Researcher: An aspartate sits among tyrosines on the strands of our target, a GAD-like domain-containing protein from Enterobacteriaceae, and a minibinder is positioned over it.
The target sequence: MKEIRDEYFANFVSKFGEATSTVTVPNSSIKKWREALPSQLLHYWETEGWNTYHHGLISIVYPDDYENIIDIWLKDTFLKERDSYHVIARSGFGSLYVCGEKSGRNIIVDCYNHSIYFSKNNSSLKSTDELNLDIKVFFGISKFKRFDLEYQDGKYLFELATRKCGQLNSDEIFGFEPALILGGRADISHVIKVNIQAHLTLLREFAQPTIYEL
The starting binder: MTDEERVELVIKILEKIEKHPEEAEPAKKQLKELDENDPNSRKFQVALEFAIQLLAHNGEFDDFFKK

Modeller: These structures and binding effects are all computed, with no assay behind them. That aspartate, target Asp110, forms a salt bridge with Arg42 on the binder's third helix, which supplies most of the interface. Each design makes swaps in the parent, the best binder so far.

Researcher: What about asparagine in place of Asp35 and leucine in place of Phe50?

Modeller: Predicted binding is far weaker. In the parent, second-helix Asp35 pairs with target Lys143 and Arg146, while third-helix Phe50 lies against target Ile108, Tyr117 and Leu214. Losing the charge or the ring could matter, but no reliable pose emerges to say which.

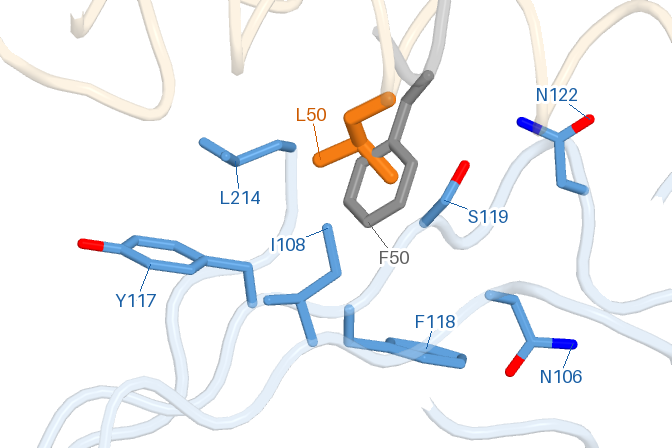
Leucine (orange) in place of Phe50 (gray), overlaid on the parent's pose, with target Ile108, Tyr117 and Leu214 in blue. In every panel, a dashed line is a polar contact in that particular model; the discussion ignores those that don't recur across predictions.

Researcher: Leucine in place of Glu49, with histidine in place of Leu54?

Modeller: The score is about level, so the parent stays. On the third helix, position 49 trades a salt bridge to target Arg105 for packing against target Ile141, and His54 adds a hydrogen bond to target Asn121's backbone. These exchanges may cancel.

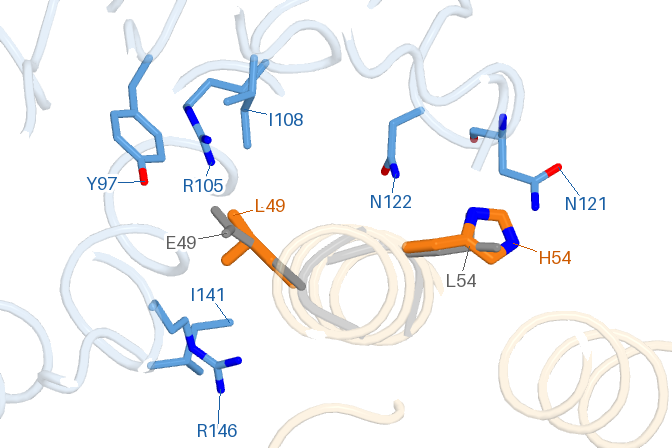
Leucine in place of Glu49 and histidine in place of Leu54, with target Arg105, Asn121 and Ile141.

Researcher: Tyrosines in place of Arg42 and Gln53, plus histidine in place of Phe65?

Modeller: That is far inferior by the score. Arg42 had hydrogen-bonded to target Ser95 and Tyr97, and Gln53 to target Arg105, Asn122 and Asp134; fourth-helix Phe65 had rested on target Tyr8. The design cannot be placed reliably, and no single swap can be blamed.

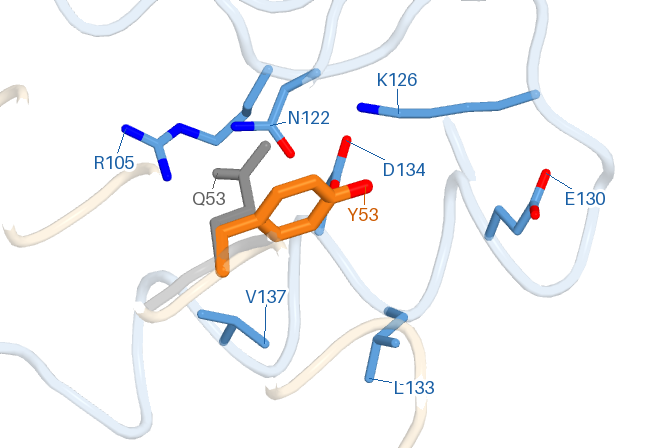
Tyrosine in place of Gln53, overlaid on the parent's pose, with target Arg105, Asn122 and Asp134.

Researcher: Glutamine in place of Glu49, leucine in place of Phe50 and tyrosine in place of Phe61?

Modeller: Predicted binding is much weaker, and the binder shifts. Gln49 loses the salt bridge, and Leu50 retains only target Ser119. Loop residue Phe61 had touched target Tyr8, Val137 and Ile141, whereas Tyr61 finds no lasting partner.

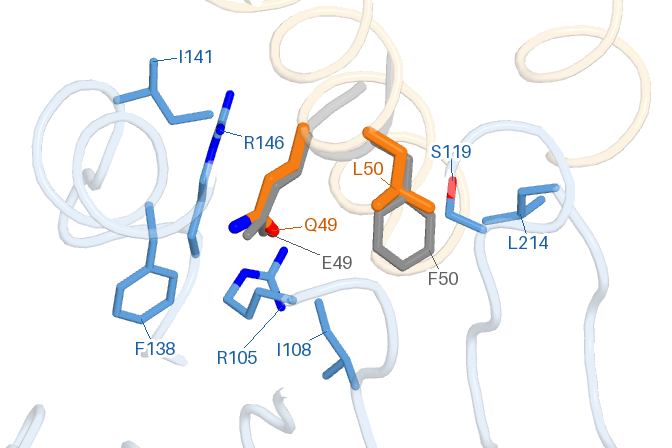
Leucine in place of Phe50 and glutamine in place of Glu49, with target Arg105, Ser119 and Ile141.

Researcher: Threonine in place of Asp38, tyrosine in place of Arg42 and leucine in place of Phe50?

Modeller: By the score it is far inferior, with no dependable pose. Loop residue Asp38 had no stable target contact, so I suspect the loss of Arg42's polar network, Phe50's ring, or both.

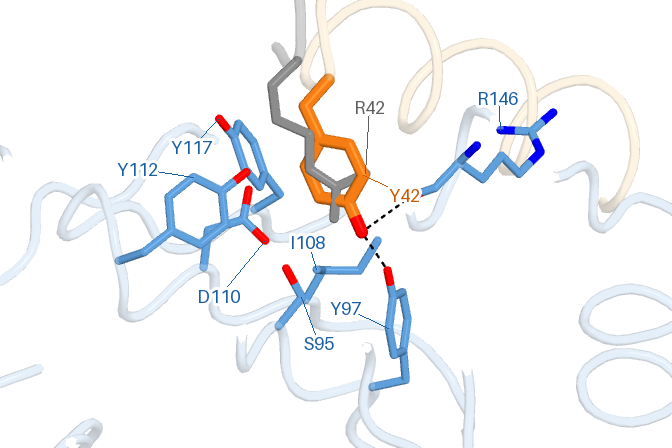
Tyrosine in place of Arg42, with target Ser95, Tyr97 and Asp110.

Researcher: Glutamate in place of Asp35, leucine in place of Ala56 and arginine in place of His57?

Modeller: Predicted binding hardly changes. Glu35 still pairs with target Lys143, and third-helix Leu56 reaches target Val137. That packing may offset Arg57, which loses histidine's hydrogen bond to target Asp134 and brings a like charge near target Lys126.

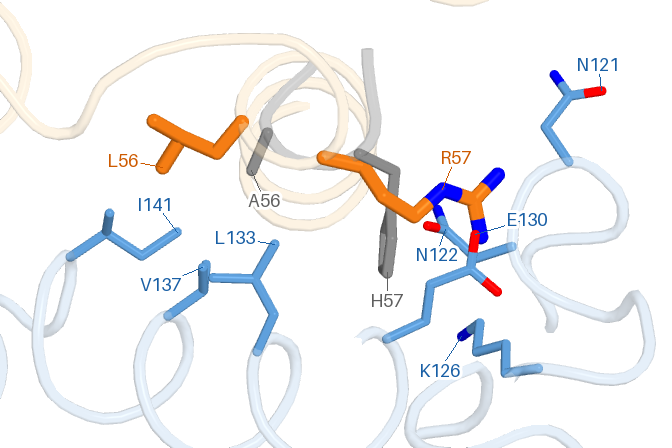
Arginine in place of His57 and leucine in place of Ala56, with target Lys126, Glu130 and Val137.

Researcher: Serine in place of Phe50, with tyrosines in place of Gln53 and His57?

Modeller: It roughly ties with the parent. Ser50 only grazes the target, but both tyrosines lie against target Leu133, and binder Asn40 gains hydrogen bonds to the target backbone. Contacts elsewhere can apparently compensate for Phe50's ring.

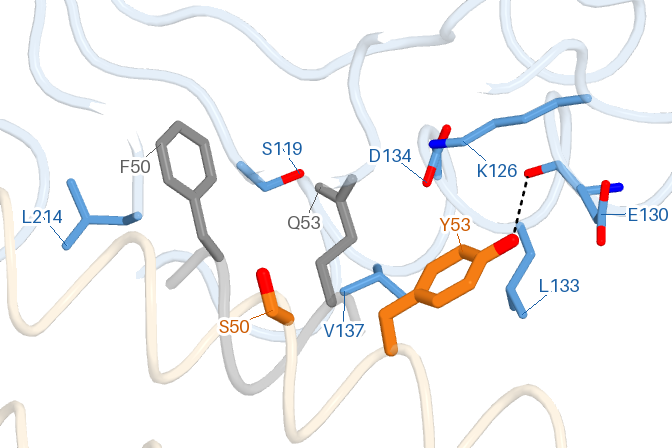
Tyrosine in place of Gln53 and serine in place of Phe50, with target Ser119, Leu133 and Asp134.

Researcher: Glutamine in place of Glu49 and tyrosine in place of Phe50?

Modeller: Predicted binding is weaker. The salt bridge to target Arg105 becomes a hydrogen bond. Tyr50 bonds to target Asn106's backbone but leaves target Ile108, Tyr117 and Leu214 as the binder moves. Its hydroxyl may suit that nonpolar patch poorly, though the swaps aren't separated.

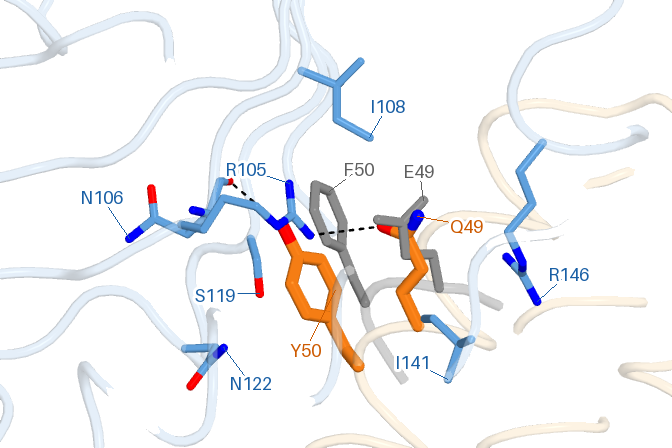
Tyrosine in place of Phe50 and glutamine in place of Glu49, with target Arg105, Asn106 and Ile108.

Researcher: Glutamate in place of Arg42 and tyrosine in place of Phe61?

Modeller: The score is essentially unchanged. Glu42 sits near the like charge of target Asp110, but hydrogen-bonds to target Tyr112 and Asn113, perhaps making up for arginine's network. Tyr61 hydrogen-bonds to target Tyr8.

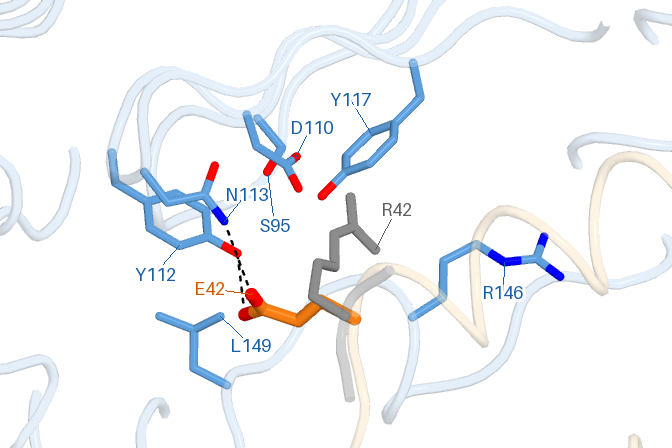
Glutamate in place of Arg42, with target Asp110, Tyr112 and Asn113.

Researcher: Tyrosine in place of Asp38, glutamine in place of Glu49 and leucine in place of Phe61?

Modeller: Predicted binding is comparable. Tyr38 has no regular partner, Gln49 rests against target Ile141 and Arg146, and Leu61 just brushes target Val137. Since Gln49 is tolerated here, position 50 looks the likelier cause of the earlier losses involving both.

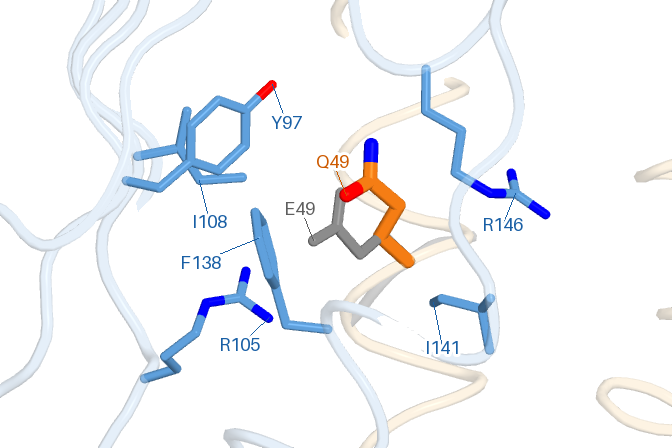
Glutamine in place of Glu49, with target Arg105, Ile141 and Arg146.

Researcher: Aspartate in place of Glu36 and methionine in place of Glu49?

Modeller: It is about equal by the score. Second-helix Asp36 gains a salt bridge to target Lys143, while Met49 exchanges glutamate's for packing among target Tyr97, Phe138 and Ile141. That site seems to accept either charge pairing or nonpolar contact.

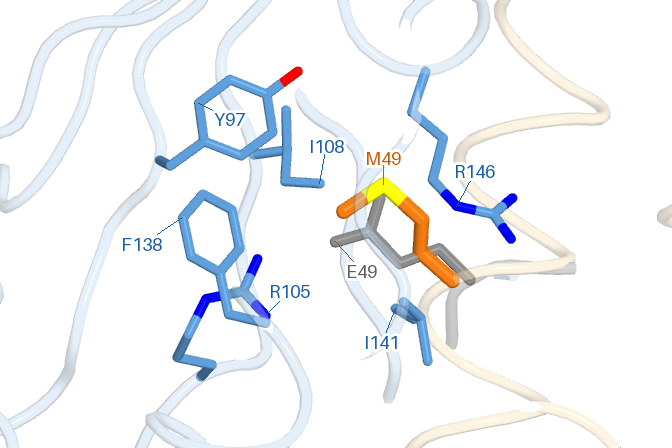
Methionine in place of Glu49, with target Tyr97, Phe138 and Ile141.

Researcher: Glycine in place of Glu49 and asparagine in place of Phe61?

Modeller: Predicted binding is far weaker, and the placement is uncertain. Glycine removes the side chain facing target Arg105 and can destabilize a helix; asparagine offers a polar group to a hydrophobic patch. Either could be responsible.

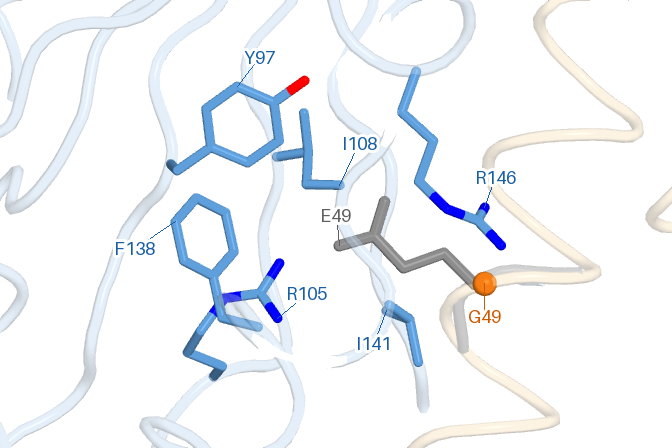
Glycine in place of Glu49, overlaid on the parent's pose, with target Arg105, Ile141 and Arg146.

Researcher: Leucine in place of Val46 and tyrosine in place of Phe65?

Modeller: The score barely moves, and the starting binder remains the parent. Third-helix Leu46 keeps target Ile108 and Tyr117 but loses target Leu214. Tyr65 stays on target Tyr8 and hydrogen-bonds to target Glu7. Both largely preserve the original chemistry.

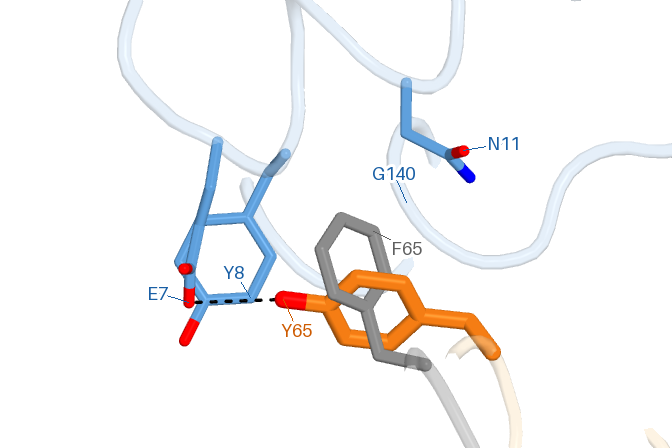
Tyrosine in place of Phe65, with target Glu7, Tyr8 and Asn11.

Researcher: Glycine in place of Asn40 and glutamine in place of Lys67?

Modeller: This design is superior by the score and becomes the parent. Asn40 had packed against target Glu150, which Gly40 merely skims, and position 67 has no persistent contact either way. The contacts don't explain the gain; glycine might ease the loop before the third helix.

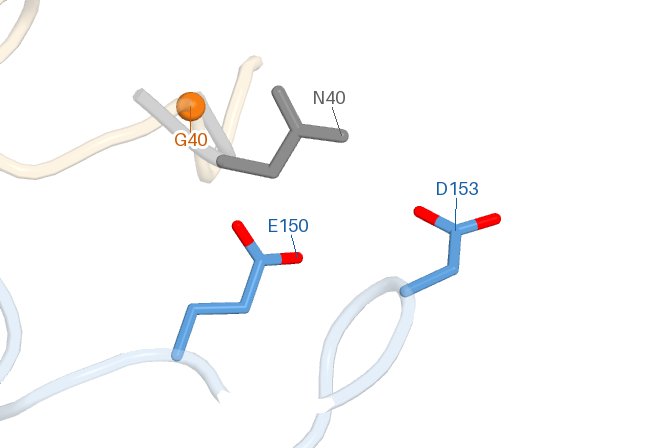
Glycine in place of Asn40, with target Glu150 and Asp153.

Researcher: Glutamine in place of Leu48, histidine in place of Gln53 and threonine in place of Leu54?

Modeller: Predicted binding is weaker than the new parent's. Position 48 stays marginal to the interface. His53 still bonds to target Arg105 but no longer to target Asp134, and Thr54 exchanges packing on target Asn121 for bonds to target Asn122. Removing two leucines might also unsettle the helix.

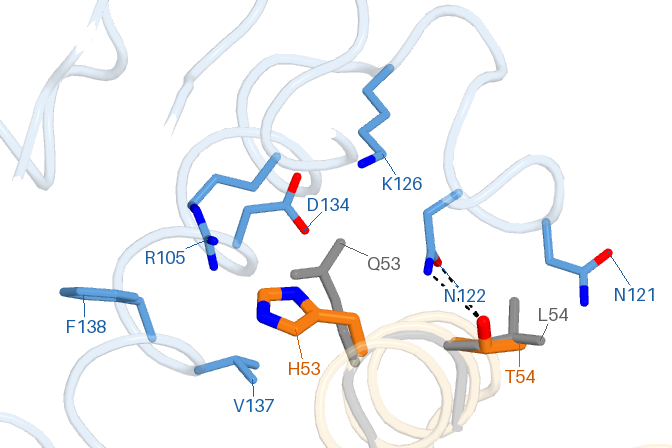
Histidine in place of Gln53 and threonine in place of Leu54, with target Arg105, Asn122 and Asp134.

Researcher: Alanine in place of Pro39, leucine in place of Gln53 and isoleucine in place of Leu54?

Modeller: It scores about the same, so the parent stands. Loop position 39 touches only lightly either way, and Ile54 moves to target Asn122. Leu53 packs against target Arg105, Asp134 and Val137, which may substitute for glutamine's hydrogen bonds.

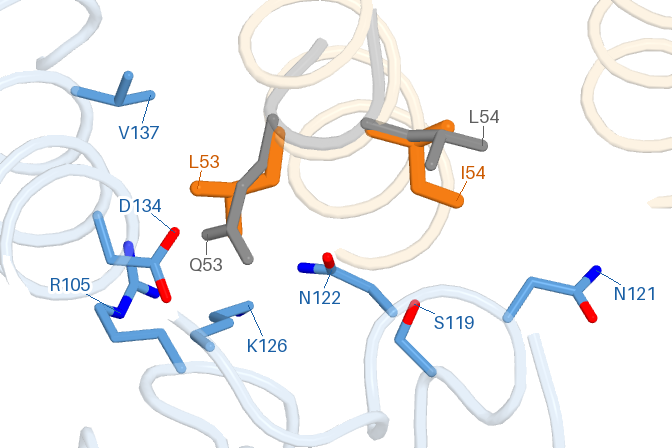
Leucine in place of Gln53 and isoleucine in place of Leu54, with target Arg105, Asn122 and Val137.

Researcher: Glutamine in place of Leu14, leucine in place of Glu18 and lysine in place of Asp62?

Modeller: Predicted binding is stronger, and these swaps are kept. None of these positions had held a target contact in the parent. Now first-helix Gln14 hydrogen-bonds to target Asn121, Leu18 packs against it, and fourth-helix Lys62 forms a salt bridge with target Glu7. The wider interface plausibly helps, though no swap is isolated.

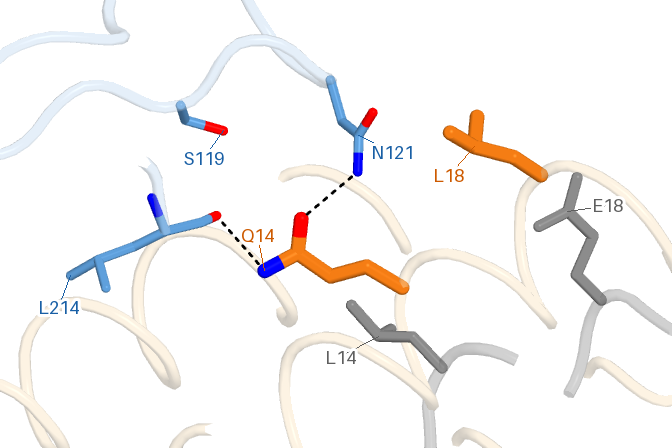
Glutamine in place of Leu14 and leucine in place of Glu18, with target Ser119, Asn121 and Leu214.

Researcher: Which design is best overall?

Modeller: That one, carrying Gln14, Leu18, Gly40, Lys62 and Gln67. Its predicted binding is far stronger than the starting binder's, and its interface is modelled with confidence.
Its sequence: MTDEERVELVIKIQEKILKHPEEAEPAKKQLKELDENDPGSRKFQVALEFAIQLLAHNGEFKDFFKQ

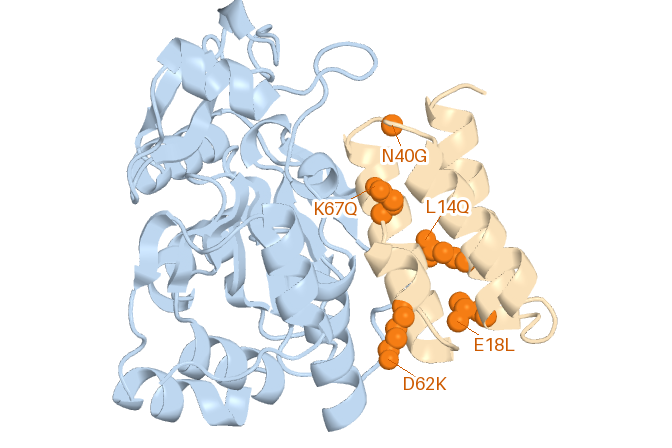
The final complex, with the target pale blue, the binder pale orange and side chains differing from the start as orange spheres.

Researcher: What does this target want from a binder?

Modeller: The predictions favor a central helix with aliphatic Val46 and aromatic Phe50 against target Ile108, Tyr117 and Leu214. Around them, Arg42 pairs with target Asp110, Glu49 with target Arg105, and Gln53 and His57 bond to target Asp134. These polar positions accept some alternatives that make contacts of their own.

Beyond that helix, the predictions favor an acid at binder position 35 for target Lys143, and rings at 61 and 65 near target Tyr8, with leucine tolerated at 61. The gains come in groups: Gly40 with Gln67, and Gln14 and Leu18 facing target Asn121 with Lys62 facing target Glu7.

They disfavor designs with leucine or tyrosine at 50, tyrosine at 42, Gly49 with Asn61, or Gln48 with His53 and Thr54, although each warning rests on combined swaps.